Engineer: The target is a 2Fe-2S iron-sulfur cluster-binding protein from Rhodococcus.

Target sequence: MTIINYMAQDGSNHSVRLSDGESLMRGALRAGVPGMVAECGGDLTCGTCHVYISEDWLDRAGTRTGDEEELLDLMEDVRNVSRLACQITVRDDMEGLTVVVANNE

Starting nanobody, with each chain numbered sequentially: QVQLQESGGGLVQAGGSLRLSCAASGRTFSIITMGWFRQAPGTEREFVAAILKSVGVTYYADSVKGRFTISIDKAKNTVYLQMNSLKPEDTAVYYCAALEEGNHGPDYDYWGQGTQVTVSS

Modelled complex:
Amino acid sequence: MTIINYMAQDGSNHSVRLSDGESLMRGALRAGVPGMVAECGGDLTCGTCHVYISEDWLDRAGTRTGDEEELLDLMEDVRNVSRLACQITVRDDMEGLTVVVANNE
Amino acid sequence: QVQLQESGGGLVQAGGSLRLSCAASGRTFSIITMGWFRQAPGTEREFVAAILKSVGVTYYADSVKGRFTISIDKAKNTVYLQMNSLKPEDTAVYYCAALEEGNHGPDYDYWGQGTQVTVSS
């Protein structure tokens, strides 16, 4: 069980306990985090689970997959810290990771 | 530890403008987001705007979108709130806040003392 923090666009911060094997997208959906639209449910056919990772976590949060990179290349407002939350599976060493939910609506 | 100091509040007529500043000092390298909240008497504190320090992505409450602009000077660790087209309902104490990376509760981790903004009709 690992605590992940989501900052939503309305300024709210949501601390969610995630189980092993759960994606950051699933945790946010289960907790009702505003802005986690996740239209395709993680199939990499939409970009509505877009988040920004803090710079301190860039190296530790894993790298974009090839398919993730291709989808991100088609999106707007993408930054070097952008990830798709459906592609980040929680690990025990992610305790306290904070992600900022992008404009997914 | 981080200290936040607001400045720039005051009295302004409706339709006018003000610019708030918030200087962060101390152990600021761990801050990921800085922003502004406000609270009028008899109401709950409400979100106004925030900026993601690393890449400058901005967020705004619907009530201020298009009228307020948040920006940051990373070299000075100072965030600004440019408030244009001010309305009497913008009257409140404005608080600067900072969110630090790591374990924390549902609120922002550091808060300033607040600066009063009063918009007269």

Analyst: All structures and binding effects here are predictions, not measurements, and may be mistaken.

Engineer: Binder Val57, in CDR2, rests against target Tyr52 and Arg79. Is Val57→Thr a good idea or a bad idea for binding?

Analyst: A bad idea; predicted binding drops sharply, so Val57 stays. The variant has no reliable pose. Threonine replaces a methyl with a hydroxyl, which suggests this spot needs a nonpolar surface.

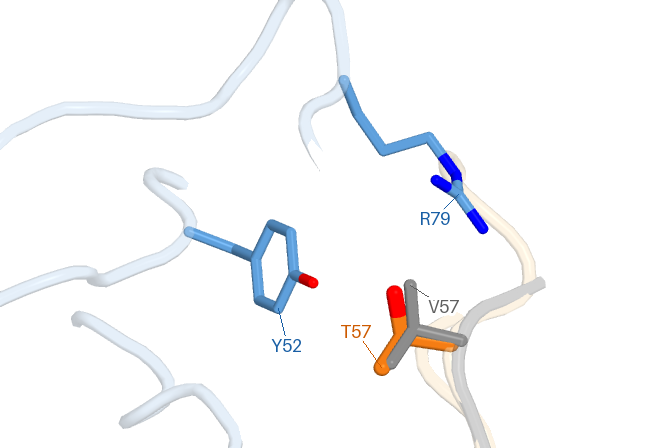
Val57→Thr overlaid on the parent's pose near target Tyr52 and Arg79, with the old side chain gray, the new one orange and target residues blue. These views use one predicted model apiece and draw its polar contacts as dashes; the text follows the consensus of the predictions, so the two can differ.

Engineer: In CDR3, binder Glu101 hydrogen-bonds to target Ser54 and Trp57, close to the like charge of target Asp56. Characterise the effect of Glu101→Asn.

Analyst: Unfavourable: computed binding suffers, and Glu101 is kept. The binder can't be placed with confidence. Asparagine removes the repulsion but may be too short to preserve the hydrogen bonds.

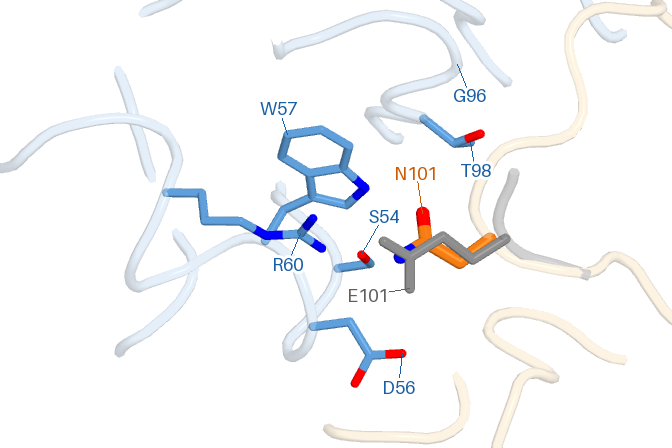
Glu101→Asn overlaid on the parent's pose near target Ser54, Asp56 and Trp57.

Engineer: Binder Val57 contacts target Tyr52 and Arg79, while Pro106 in CDR3 only grazes target Asn13. How does Val57→Ile + Pro106→Asp alter recognition?

Analyst: Predicted recognition improves greatly, and this becomes the parent sequence. Ile57 keeps both contacts and reaches target Asp77, while Asp106 brushes target Asn13, His14 and Ser15. New hydrogen bonds join the binder's Gly105 backbone to target Ser15, and binder Tyr108 to the target's Gly11 backbone. Fuller packing and a better-seated CDR3 may both help, but neither change can be credited alone.

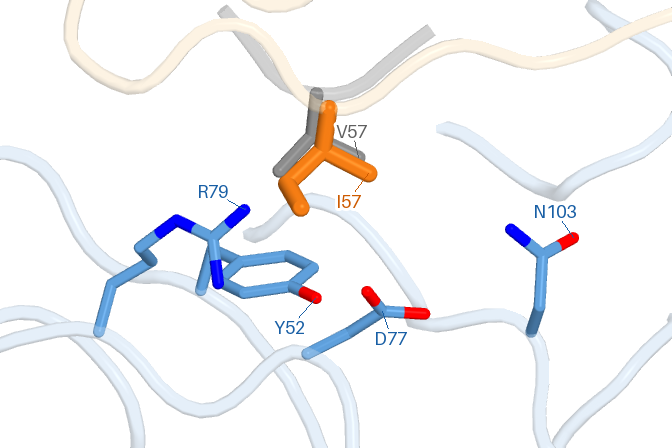
Val57→Ile with target Tyr52, Asp77 and Arg79.

Engineer: Binder Asp106 lies lightly against target Asn13, His14 and Ser15. Is Asp106→Ser a good idea?

Analyst: No, modelled binding drops, so Asp106 stays. Serine still skims target Asn13 and Ser15 but leaves His14. The lost charge may matter, though such faint contacts explain little.

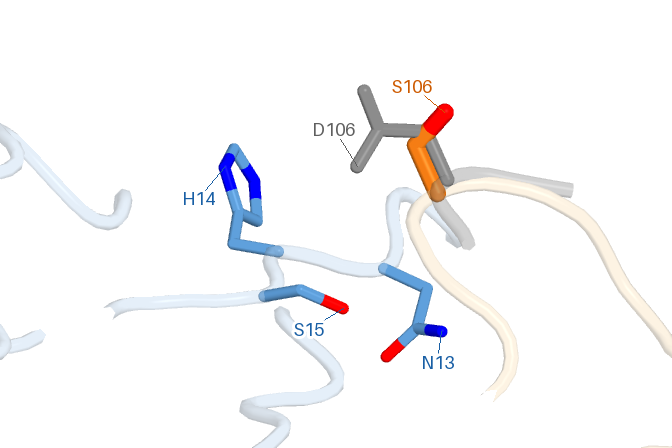
Asp106→Ser with target Asn13, His14 and Ser15.

Engineer: Binder Ile57 sits against target Tyr52, Asp77 and Arg79, and Asp107 in CDR3 just reaches target Asn13. What is the effect of Ile57→Phe + Asp107→Ser?

Analyst: Very unfavourable in the predictions, and neither change is kept. No dependable pose emerges. The ring may be too bulky, but this pair can't separate that from the loss of the aspartate.

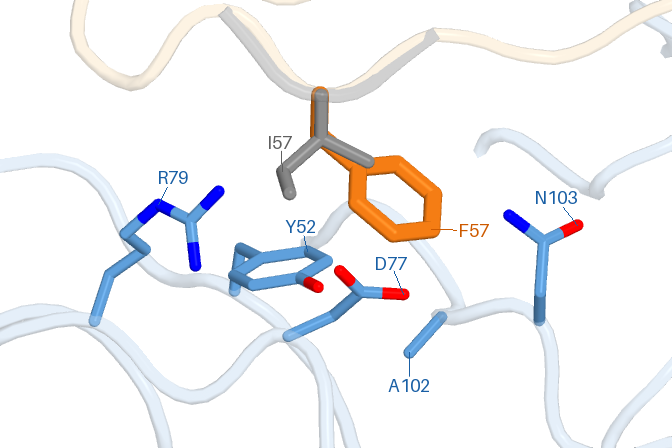
Ile57→Phe overlaid on the parent's pose near target Tyr52, Asp77 and Arg79.

Engineer: How does Asp106→Phe alter recognition, given the binder aspartate's light contact with target Asn13, His14 and Ser15?

Analyst: Recognition is predicted to worsen, so the parent sequence stands. The ring only grazes target Asn13 and Ser15, and binder Tyr108 loses its hydrogen bond to target Gly11. A hydrophobic group probably gains little on this polar stretch.

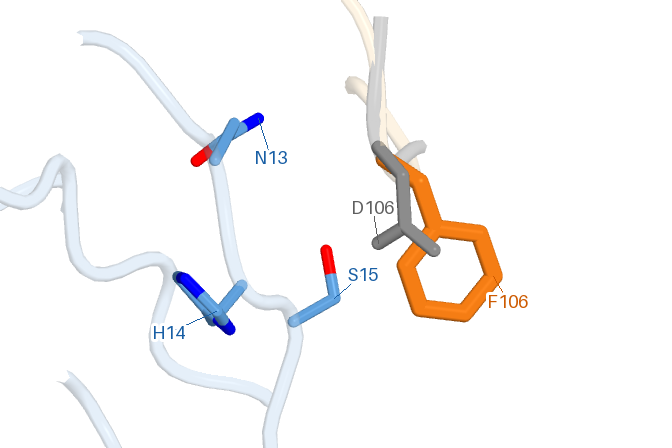
Asp106→Phe with target Asn13, His14 and Ser15.

Engineer: Take that same binder aspartate beside target Asn13, His14 and Ser15. Asp106→Arg: good idea or bad?

Analyst: Bad; expected binding falls steeply, and Asp106 remains. There is no trustworthy pose to inspect. With neutral replacements worse and a positive one much worse, the position seems to prefer a negative charge.

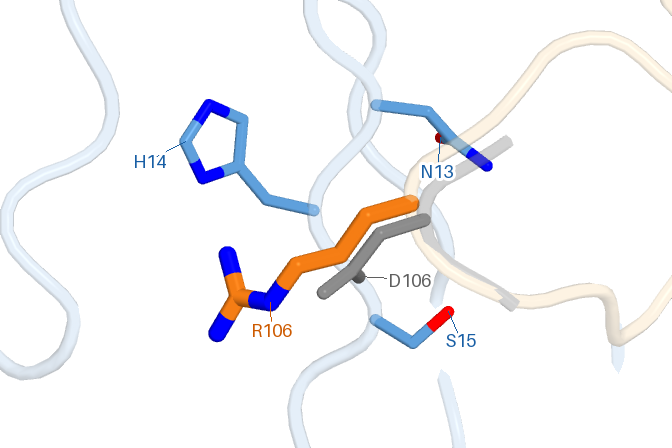
Asp106→Arg with target Asn13, His14 and Ser15.

Engineer: Binder Ala50, in CDR2, makes glancing contact with target Met7. Characterise Ala50→Ser.

Analyst: Strongly unfavourable for computed binding, so Ala50 stays. Serine has no steady target contact, and binder Ile57 loses target Asp77, although binder Tyr108 now meets target Met7. A hydroxyl may be costly to bury near methionine, but the contacts don't account for so large a loss.

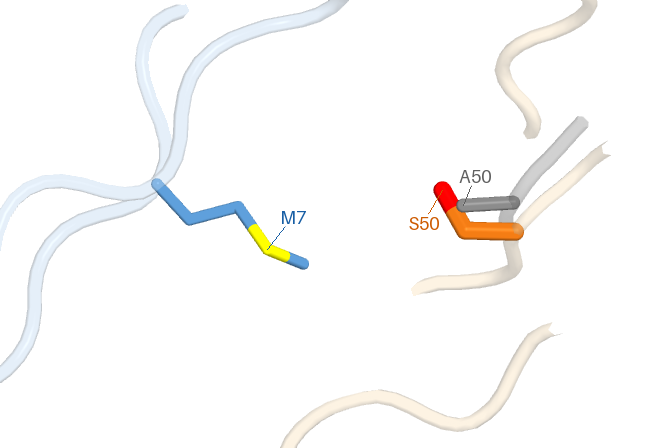
Ala50→Ser with target Met7.

Engineer: Binder Thr33 in CDR1 touches target Met7, and Val55 in CDR2 touches target Arg79 and Val81. How does Thr33→Phe + Val55→Trp alter recognition?

Analyst: Modelled recognition worsens greatly, and both are dropped. Phe33 contacts target Met7 and Val100, and Trp55 lies on target Asn80 and Val81. Meanwhile binder Leu52 loses target Tyr52, binder Ile57 loses target Asp77, and binder Tyr59 loses its hydrogen bond to the target's Val101 backbone. One or both rings probably displace their neighbours.

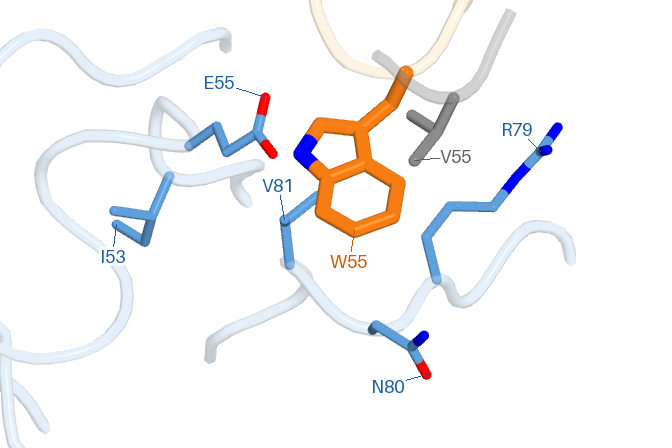
Val55→Trp with target Arg79, Asn80 and Val81.

Engineer: Binder Tyr108, in CDR3, hydrogen-bonds to the backbone of target Gly11. Is Tyr108→Trp a good idea?

Analyst: Yes, predicted affinity rises, and Trp108 joins the parent sequence. It keeps that bond and also presses against target Met7. The indole likely suits the site by combining a hydrogen-bond donor with a broader face for methionine.

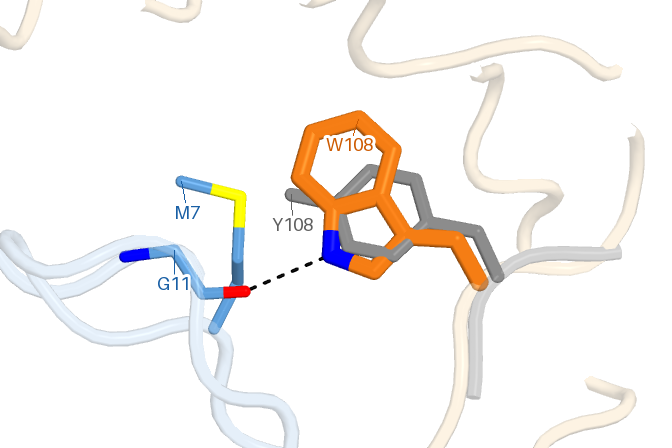
Tyr108→Trp with target Met7 and Gly11.

Engineer: Binder Tyr59, in CDR2, contacts target Met7, Gln9, Val100 and Asn103, and hydrogen-bonds to the target's Val101 backbone. Characterise Tyr59→Trp.

Analyst: Neutral: computed binding is about the same, and Tyr59 stays. Tryptophan retains target Met7, Gln9 and Val100 but gives up Asn103 and the Val101 bond. A new hydrogen bond from the binder's Gly102 backbone to target Asn5 may compensate.

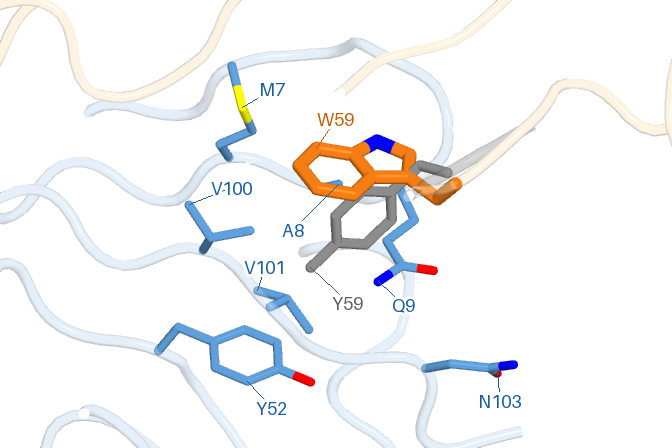
Tyr59→Trp with target Met7, Gln9, Val100, Val101 and Asn103.

Engineer: Binder Glu101 now hydrogen-bonds to target Ser54 and the backbone of target Thr98, and also leans on that threonine. What does Glu101→Lys do to recognition?

Analyst: Predicted recognition becomes far worse, so Glu101 is retained. Lysine forms a salt bridge with target Asp56 but abandons target Ser54 and Thr98. Glutamate's hydrogen bonds appear to be worth more than pairing with the nearby charge.

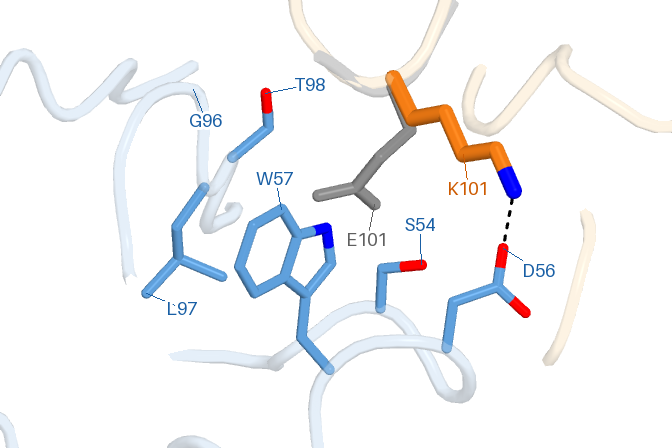
Glu101→Lys with target Ser54, Asp56 and Thr98.

Engineer: Binder Leu52 in CDR2 rests on target Tyr52, and the backbone of His104 in CDR3 hydrogen-bonds to target Ser15. Leu52→Tyr + His104→Thr: good idea or bad?

Analyst: Bad; modelled binding drops heavily, and neither carries forward. The new tyrosine contacts target Tyr52 and Val100 and hydrogen-bonds to the backbones of target Ile53 and Ser54. Binder Thr104 keeps the backbone bond, while binder Tyr59 loses target Asn103. These contacts don't explain the drop, and either change could be responsible.

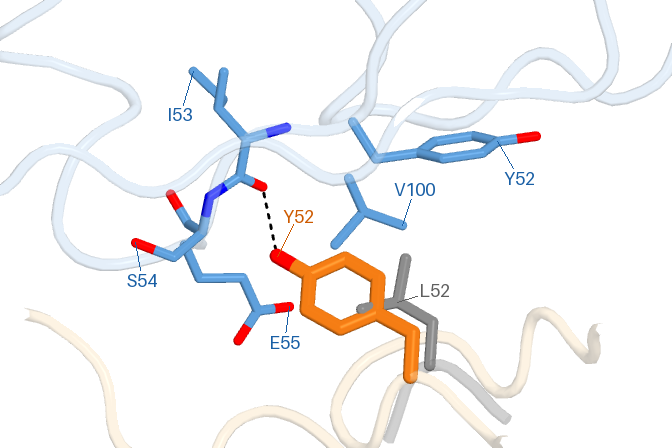
Binder Leu52→Tyr with target Tyr52, Ile53, Ser54 and Val100.

Engineer: Characterise Ile57→Phe on its own, where the binder's isoleucine meets target Tyr52, Asp77 and Arg79.

Analyst: Highly unfavourable: expected binding suffers badly, and Ile57 stays. Phenylalanine keeps target Tyr52 and Arg79 but loses Asp77. Binder Leu52, Val55 and Tyr59 also part from target Tyr52, Arg79 and Met7, respectively. The ring alone is enough to do harm, probably by prying CDR2 away.

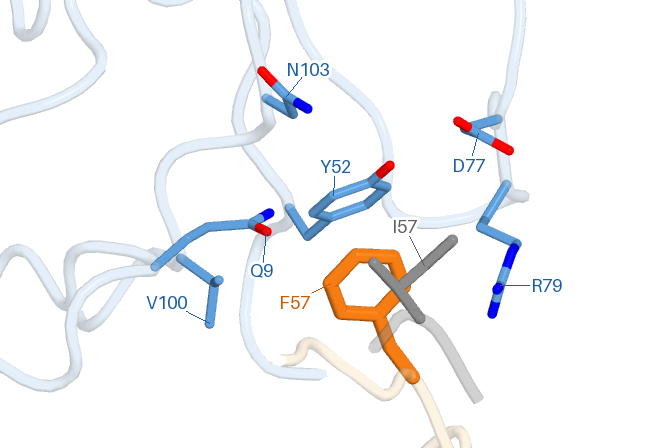
Ile57→Phe with target Tyr52, Asp77 and Arg79.

Engineer: Binder Gly102, in CDR3, shares a backbone-to-backbone hydrogen bond with target Gly96. How does Gly102→Tyr alter recognition?

Analyst: Recognition is predicted to improve, and Tyr102 enters the parent sequence. It hydrogen-bonds to target Trp57 and lies across target Gly96 and Leu97, while the binder's Glu100 backbone gains a bond to target Thr98. Tyrosine seems to cover surface that glycine leaves empty, with its hydroxyl as an anchor.

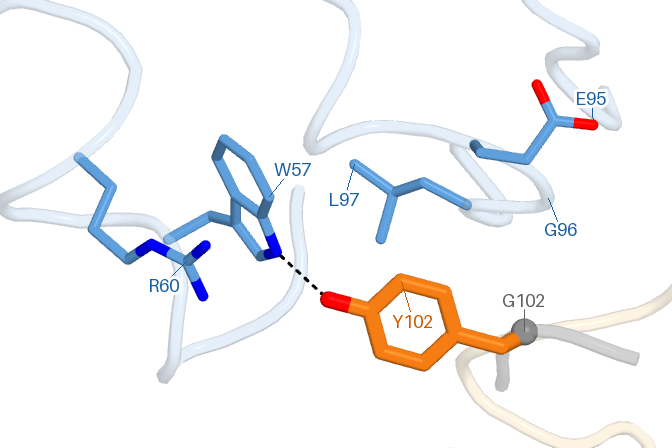
Gly102→Tyr with target Trp57, Gly96 and Leu97.

Engineer: Next door, binder Asn103 sits against target Asn5, and its backbone hydrogen-bonds to target Asn5 and Gly96. Is Asn103→Ile a good idea?

Analyst: No, computed binding drops, so the asparagine stays. Isoleucine makes the same contacts, which leaves the loss unexplained. A polar, less hindered residue may suit the loop better.

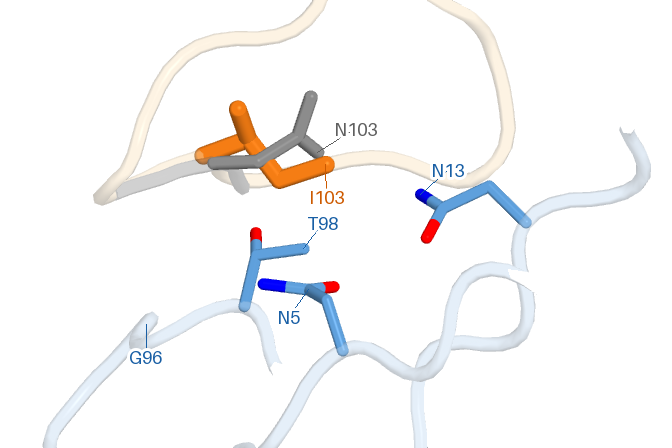
Binder Asn103→Ile with target Asn5 and Gly96.

Engineer: Binder Ser54 in CDR2 touches target Glu55, and binder Trp108 engages target Met7 and the Gly11 backbone. What is the effect of Ser54→Lys + Trp108→Tyr?

Analyst: Unfavourable: predicted binding suffers, and neither is adopted. Lys54 forms a salt bridge with target Glu55, while Tyr108 keeps the bond to target Gly11 but loses Met7. Undoing the earlier gain at 108 probably contributes; lysine's own effect is unresolved.

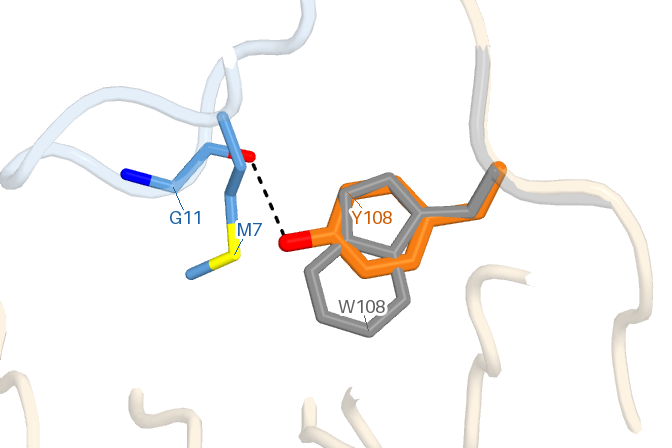
Trp108→Tyr with target Met7 and Gly11.

Engineer: Binder Glu101 hydrogen-bonds to target Ser54, lies against target Ser54 and Asp56, and holds target Thr98 through its own backbone. How does Glu101→Asp alter recognition?

Analyst: Modelled recognition worsens, and Glu101 stays. Aspartate keeps a backbone bond to target Thr98 and the like charge near target Asp56, but loses target Ser54. Together with asparagine and lysine, this suggests the site needs a hydrogen-bond acceptor with glutamate's reach.

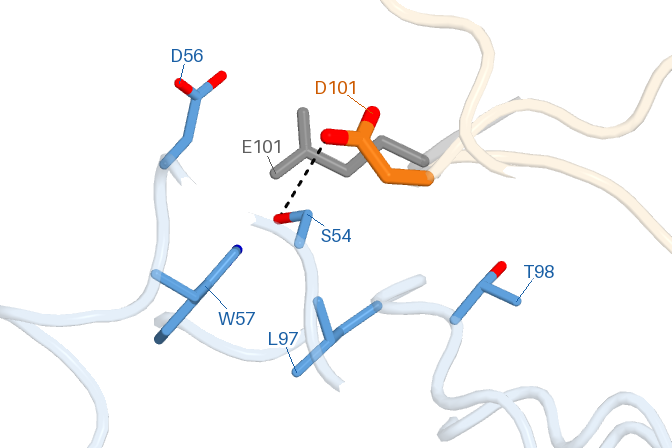
Glu101→Asp with target Ser54, Asp56 and Thr98.

Engineer: Which design comes out best overall?

Analyst: The one carrying Val57→Ile + Gly102→Tyr + Pro106→Asp + Tyr108→Trp. It is predicted to bind far better than the start, with a confidently modelled interface.

Its sequence: QVQLQESGGGLVQAGGSLRLSCAASGRTFSIITMGWFRQAPGTEREFVAAILKSVGITYYADSVKGRFTISIDKAKNTVYLQMNSLKPEDTAVYYCAALEEYNHGDDWDYWGQGTQVTVSS

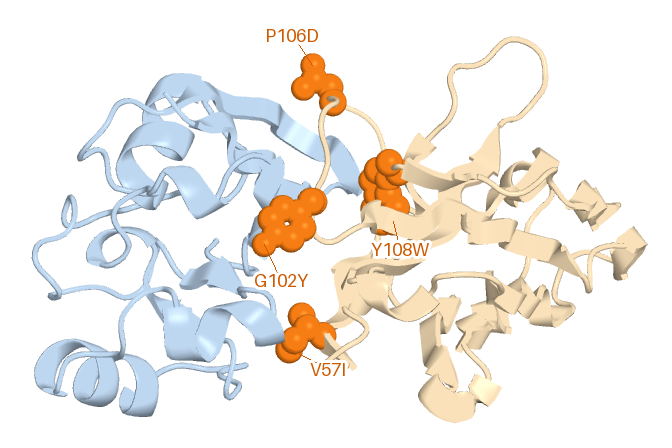
The final complex, with the target pale blue, the binder pale orange and side chains that differ from the start as orange spheres.

Engineer: What does this target want from a binder?

Analyst: In CDR2, the predictions favor a branched nonpolar side chain at 57, with isoleucine against target Tyr52, Asp77 and Arg79, supported by binder Leu52 and Val55. Binder position 59 accepts tyrosine or tryptophan. Around target Met7, they favor keeping binder Ala50 and placing Trp108 where it can both pack and hydrogen-bond.

In CDR3, they also favor Glu101 reaching target Ser54, and Tyr102 bonding to target Trp57. Asparagine is preferred at binder position 103 and aspartate at 106, where it hydrogen-bonds to target Ser15 in the final design.

They disfavor threonine or phenylalanine at binder position 57, serine at 50, a shorter side chain at 101, and positive charge at 101 or 106. Large rings at 33, 52 and 55 are suspect too, though they appear only in paired changes. An added salt bridge or ring is not expected to help when it costs the contacts already holding the loops in place.